Client: The target is ribonuclease VapC from Actinomycetota: MIVVDASAAVHLALRDALPRLGPHDAVAPSLLWSETTSAIRHLAWRGDLEQELAERTVRALAEAPIRREPPSSLSLDALRVAARLGWVRTYDAEYLALAERLEVPLLTLDARLSRTARELVGLVPPDSI

The starting minibinder is: SWWRDFQEEEPEAVEEAEAAAEAEDESSGGRLTSRQRQLVLLRSLLKVLKREAEAKGIPTGIR

Backbone model:
Amino acid sequence: MIVVDASAAVHLALRDALPRLGPHDAVAPSLLWSETTSAIRHLAWRGDLEQELAERTVRALAEAPIRREPPSSLSLDALRVAARLGWVRTYDAEYLALAERLEVPLLTLDARLSRTARELVGLVPPDSI
Amino acid sequence: SWWRDFQEEEPEAVEEAEAAAEAEDESSGGRLTSRQRQLVLLRSLLKVLKREAEAKGIPTGIR
């Protein structure tokens, strides 16, 4: 079981590689789908993607083999993680809080989140996917 | 591997994202967001995917 963040999920989506997560029992906070949709919209708004590709990418993420954490909130855990780390924003802290709760590693391509995750929960080597 | 291949094809983008993360920790107090770092890598990935599609003569939704 692994937790997947938005950086890794969008990168895999654009490579048509989301099915590679199937063997890994991937899970994410519900935030993942909002954050990835927002990132894809940002690329389209900048003129980097046509609308049709943006829509296909969002559909691919919705259909991906990534389990959504149940509606029970991570909010308190994310607040506590962010406070412990001195972070203003709680969004990356949700991924860490989920990984910490489940005692599983995080898959991320973000260098800052990687450094923190290595110390708290462990990392999924991206090449293992 | 998909990530190692990207690192080899786009080393400057990976270095830029890493440098932005380091600078954020040292000077900005979170001024550069994870979204901004994601966009560096994603925009570079789009360039790679566009070049690959053009070499194969297939259409993409990438501009």

Consultant: All structures and binding effects here are predicted rather than measured, and may be mistaken.

Client: Assume E10Q/L41N is introduced. Is binding predicted to drop?

Consultant: Yes, it's predicted to drop, so the starting design remains the parent, the best so far. Binder Glu10, in the first helix, has no lasting target contact, and Leu41, in the second, only grazes target Leu109. The variant can't be placed reliably, so contacts don't explain the loss.

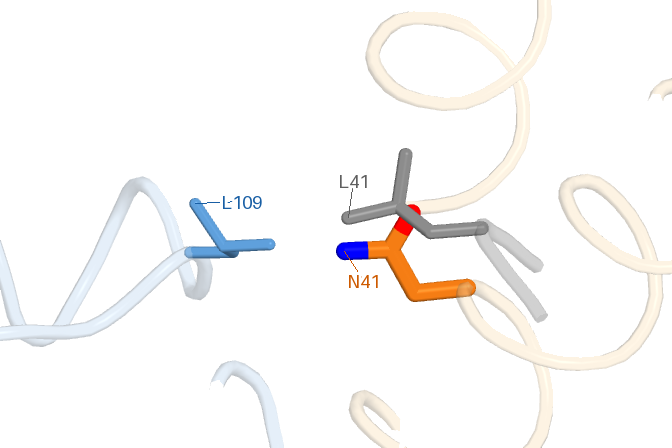
L41N beside target Leu109, with the old side chain gray, the new one orange and the target blue. Throughout, dashed lines are the polar contacts of just the one model drawn; the text follows the consensus of the predictions, so the two can differ.

Client: Assess whether Q38L damages binding.

Consultant: It doesn't; predicted binding improves, and this becomes the parent. In the binder's second helix, Gln38 rests on target Ser7 and hydrogen-bonds to Glu35. Leucine gives up that bond but nestles against target Ala6, Ser7, Glu35 and Ala39, and the pose shifts. A patch lined with alanines plausibly suits a hydrocarbon better than an amide.

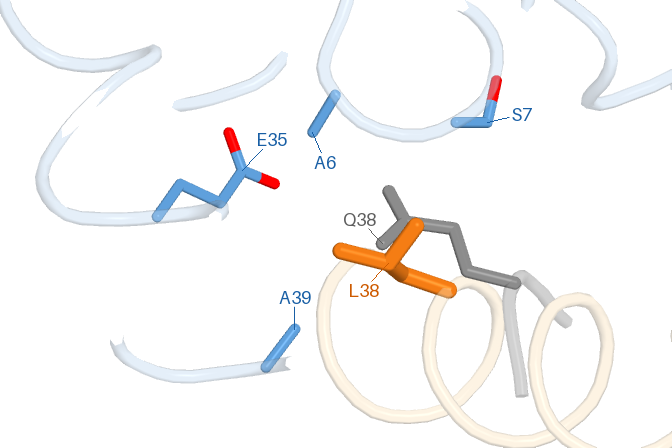
Q38L with target Ala6, Ser7, Glu35 and Ala39.

Client: Is E10Q alone likely to strengthen binding?

Consultant: No, it's predicted to be neutral, and the parent stays. In the shifted pose, binder Glu10 forms a salt bridge with target Arg15, which uncharged glutamine merely brushes. That bridge seems to add little.

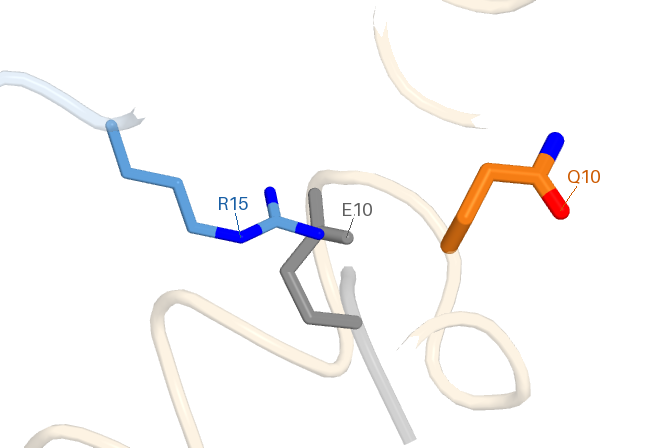
E10Q beside target Arg15.

Client: Is the E18Y/G61V variant predicted to be the better binder?

Consultant: No, predicted worse, so it's dropped. First-helix Glu18 lies against target Asp110, despite their like charges, and hydrogen-bonds to the backbone of target Ala111. Tyrosine loses that bond and most of the contact. In the binder's tail, Val61 keeps glycine's backbone bond to target Glu50 and adds packing against Glu50 and Leu53. The loss at position 18 may outweigh this, but neither edit is tested alone.

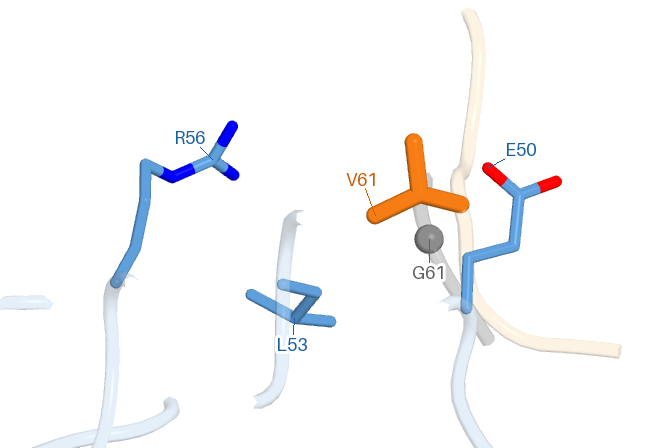
G61V with target Glu50, Leu53 and Arg56.

Client: Assume L39I/G61L is introduced. Is binding predicted to drop?

Consultant: No, it's predicted to stay level, and the parent is unchanged. In the second helix, Ile39 meets target Ala39 and His42 just as leucine does. Binder Leu61 keeps the backbone bond and spreads over target Glu50, Glu52 and Leu53, yet the added contact brings no evident gain.

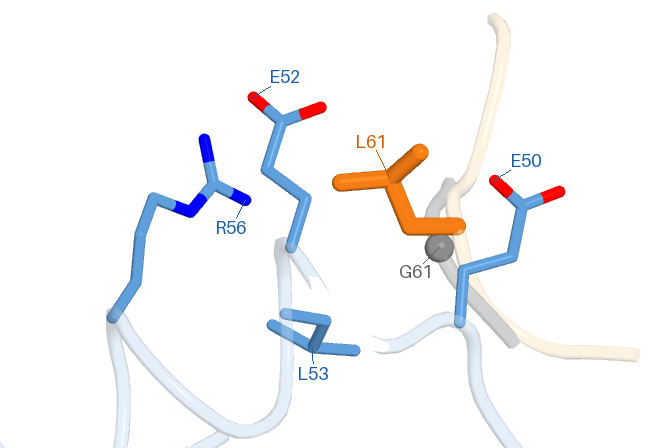
G61L with target Glu50, Glu52, Leu53 and Arg56.

Client: Assess whether E10Q/L39I damages binding.

Consultant: It doesn't; computed binding is stable, and the pair isn't adopted. Binder Gln10 loses the bridge to target Arg15 and finds no regular partner, while Ile39 keeps leucine's contacts. Both appear tolerated.

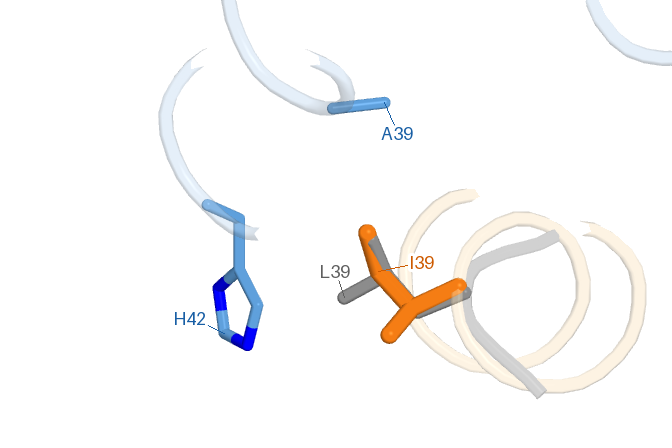
L39I with target Ala39 and His42.

Client: Is S34A likely to strengthen binding?

Consultant: No, it's predicted to weaken it, so serine stays. Ser34, at the start of the binder's second helix, hydrogen-bonds to target Asp92. Alanine lacks the hydroxyl and hardly reaches that residue. Binder Asp25 and Leu32 also lose polar links to target Arg112, so serine may help position this whole region.

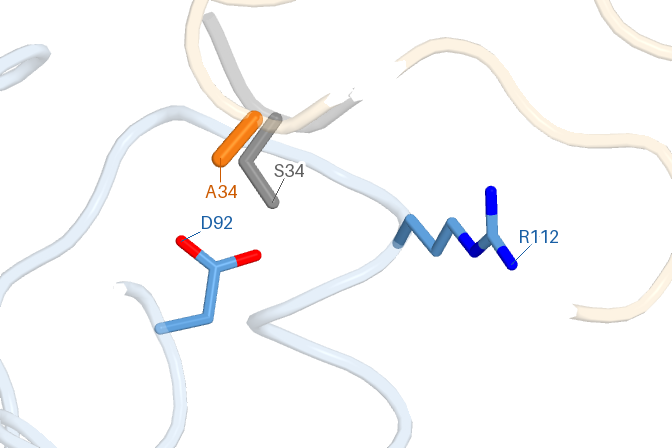
S34A with target Asp92 and Arg112.

Client: Is the P11A/A20E variant predicted to be the better binder?

Consultant: Yes, predicted better, and it becomes the parent. Neither first-helix position holds a target contact before or after. Elsewhere, binder Trp2 moves from target Leu12, Ala17 and Arg20 to Pro126 and Asp127, and binder Phe6 gains target Leu109. Proline disrupts helices, so replacing it may let this one settle differently, though the trial doesn't separate the two edits.

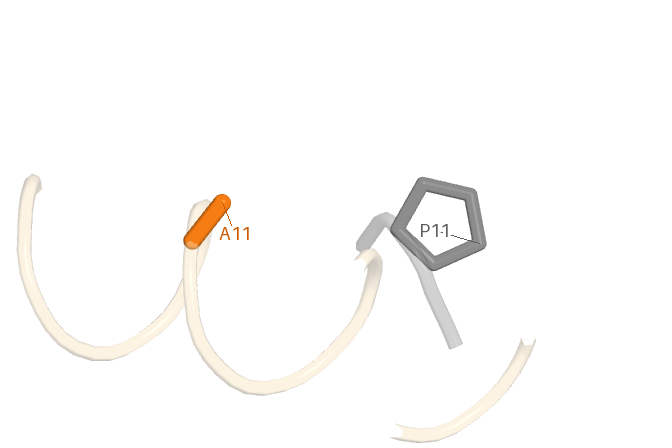
P11A, with the old binder laid onto the new pose.

Client: Assume W2T/R63L is introduced. Is binding predicted to drop?

Consultant: Yes, predicted to drop sharply, and the parent stands. Binder Trp2 spans target His11, Arg15, Leu109, Pro126 and Asp127. At the binder's other end, Arg63 lies against target Gly47 and Glu50 and shares a backbone bond with Asp48. The variant has no dependable pose. Threonine is probably too small to replace the tryptophan ring, but R63L could also contribute.

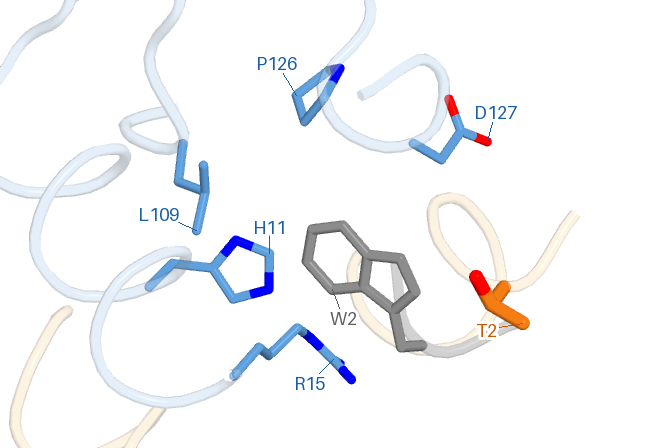
W2T laid onto the parent's pose, with target His11, Arg15, Leu109, Pro126 and Asp127.

Client: Assess whether E10Q/L39I damages binding on this parent.

Consultant: It doesn't; predicted binding improves, and both edits carry forward. Binder Glu10 now sits near target Asp110, a like charge. Glutamine removes that repulsion and hydrogen-bonds to the backbone of target Leu109 and Ala111. Binder Ile39 keeps the same partners, while Ser34 loses its bond to target Asp92. The changed surroundings of position 10 may explain why a previously neutral pair now helps.

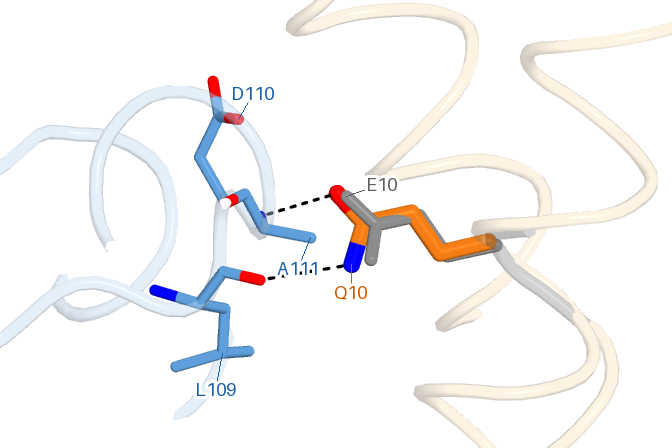
E10Q with target Leu109, Asp110 and Ala111.

Client: Is G61L alone likely to strengthen binding?

Consultant: No, it's expected to be neutral, so the parent stays. Leucine again retains glycine's backbone bond and adds packing against target Glu50, Glu52 and Leu53. Covering this largely acidic patch seems worth little by itself.

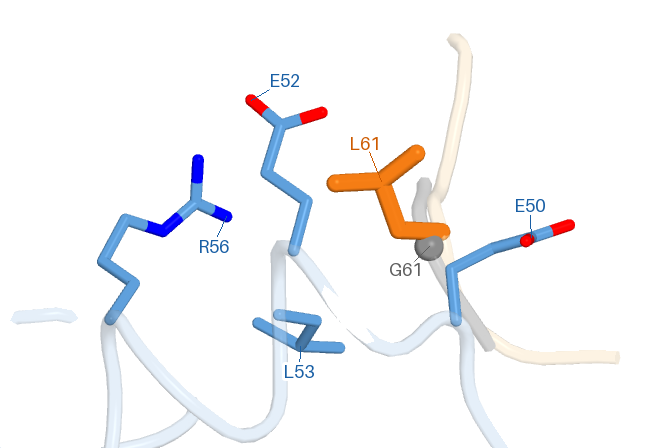
G61L beside target Glu50, Glu52, Leu53 and Arg56.

Client: Is the L41W/G61K variant predicted to be the better binder?

Consultant: No, predicted far worse, and it's discarded. Binder Leu41 fits among target Ser7, Leu109 and Asp110, whereas tryptophan meets His11 and Leu109. Binder Trp2 also loses target Pro126 and Asp127. Lys61 keeps the tail's backbone bond and adds a salt bridge to target Glu52, so excess bulk at position 41 is the likelier cause, though unproven.

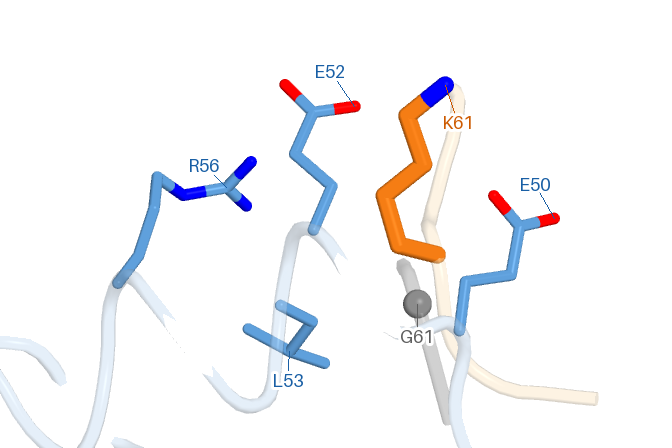
G61K with target Glu50, Glu52, Leu53 and Arg56.

Client: Assume F6I is introduced. Is binding predicted to drop?

Consultant: Yes, predicted to drop steeply, so phenylalanine stays. First-helix Phe6 rests on target Leu109, while isoleucine contacts target His11 and Arg15 instead. Binder Trp2 and Trp3 both lose target Asp127. The flat ring may organize this aromatic cluster in a way a branched side chain can't.

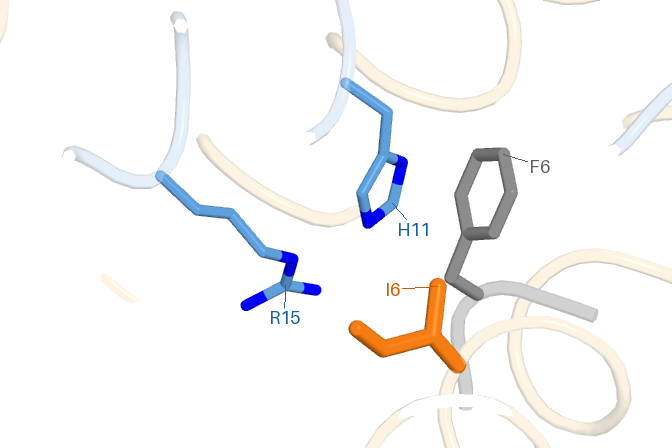
F6I with target His11 and Arg15, the old binder laid onto the new pose.

Client: Assess whether L45R/L49F damages binding.

Consultant: It does; modelled binding suffers, and neither edit is kept. In the second helix, Leu45 leans on target His11. Arginine hydrogen-bonds to that histidine and reaches target Leu109, but brings positive charge near target Arg15. Binder Phe49 keeps leucine's contacts with target Leu14 and Arg15 and adds His11. Either repulsion or crowding could be responsible.

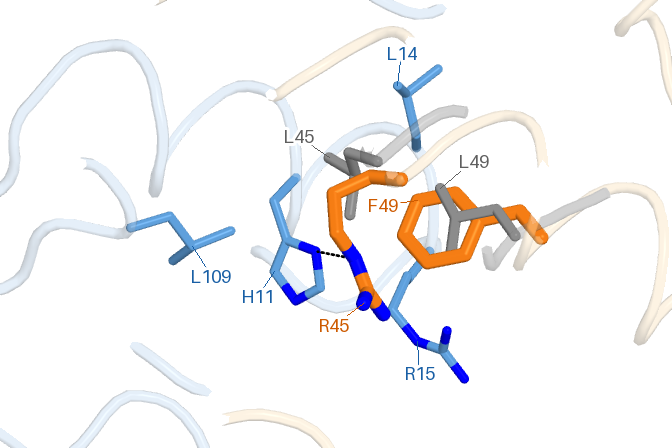
L45R/L49F with target His11, Leu14, Arg15 and Leu109.

Client: Is L41N/G61L likely to strengthen binding?

Consultant: Yes, that's the prediction, and this becomes the parent. Binder Asn41 trades leucine's packing for a hydrogen bond to target Asp110, while Leu61 covers target Glu50, Glu52 and Leu53. G61L alone is neutral on the same parent, which points to Asn41, by itself or together with Leu61. L41N is also in the first trial's losing pair, so its value probably depends on the surrounding design.

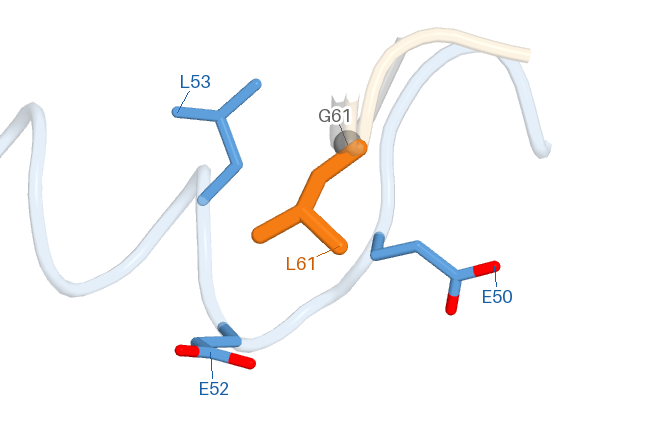
G61L with target Glu50, Glu52 and Leu53.

Client: Is the T33S variant predicted to be the better binder?

Consultant: No, predicted comparable, so threonine stays. In the loop between the binder's helices, either residue touches target Arg89, suggesting that threonine's extra methyl matters little.

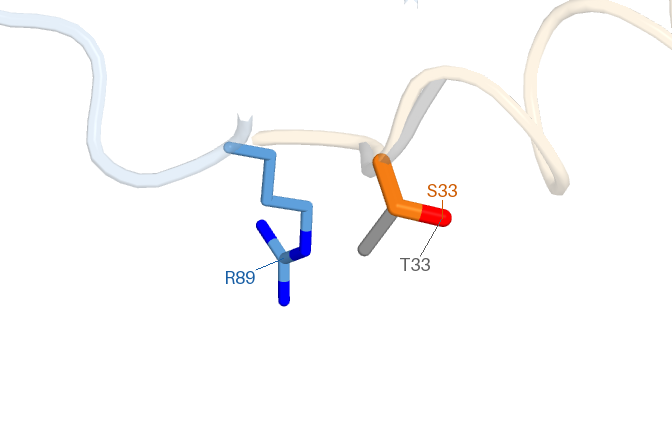
T33S beside target Arg89.

Client: Which design is best overall?

Consultant: The one carrying E10Q/P11A/A20E/Q38L/L39I/L41N/G61L, predicted to bind far better than the start, with a confidently modelled interface: SWWRDFQEEQAEAVEEAEAEAEAEDESSGGRLTSRQRLIVNLRSLLKVLKREAEAKGIPTLIR

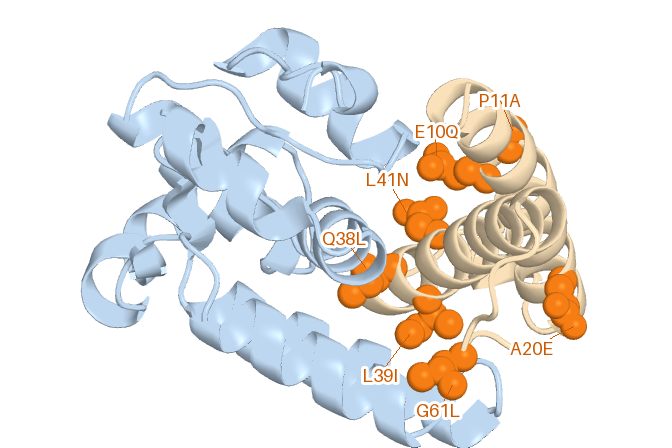
The final complex, with the target pale blue, the binder pale orange and the changed side chains as orange spheres.

Client: What does this target want from a binder?

Consultant: The predictions favor an aromatic cluster of binder Trp2, Trp3 and Phe6 around target Leu109. They also favor an aliphatic face on the second helix, with Leu38 against target Ala6 and Ala39, leucine or isoleucine at binder position 39, and leucines at 42, 45, 46 and 49.

Near target Asp110, the final pose favors neutral amides at binder positions 10 and 41, while binder Arg37 pairs with target Asp92 and Asp110. The tail attaches through backbone bonds to target Asp48 and Glu50, and binder Ala11 and Glu20 are favored as a pair without steady target contact.

The predictions argue against isoleucine at binder position 6 and alanine at 34. Less certainly, because these edits come in pairs, they discourage shrinking Trp2, tyrosine at 18, a bulky ring at 41 and positive charge at 45 beside target Arg15.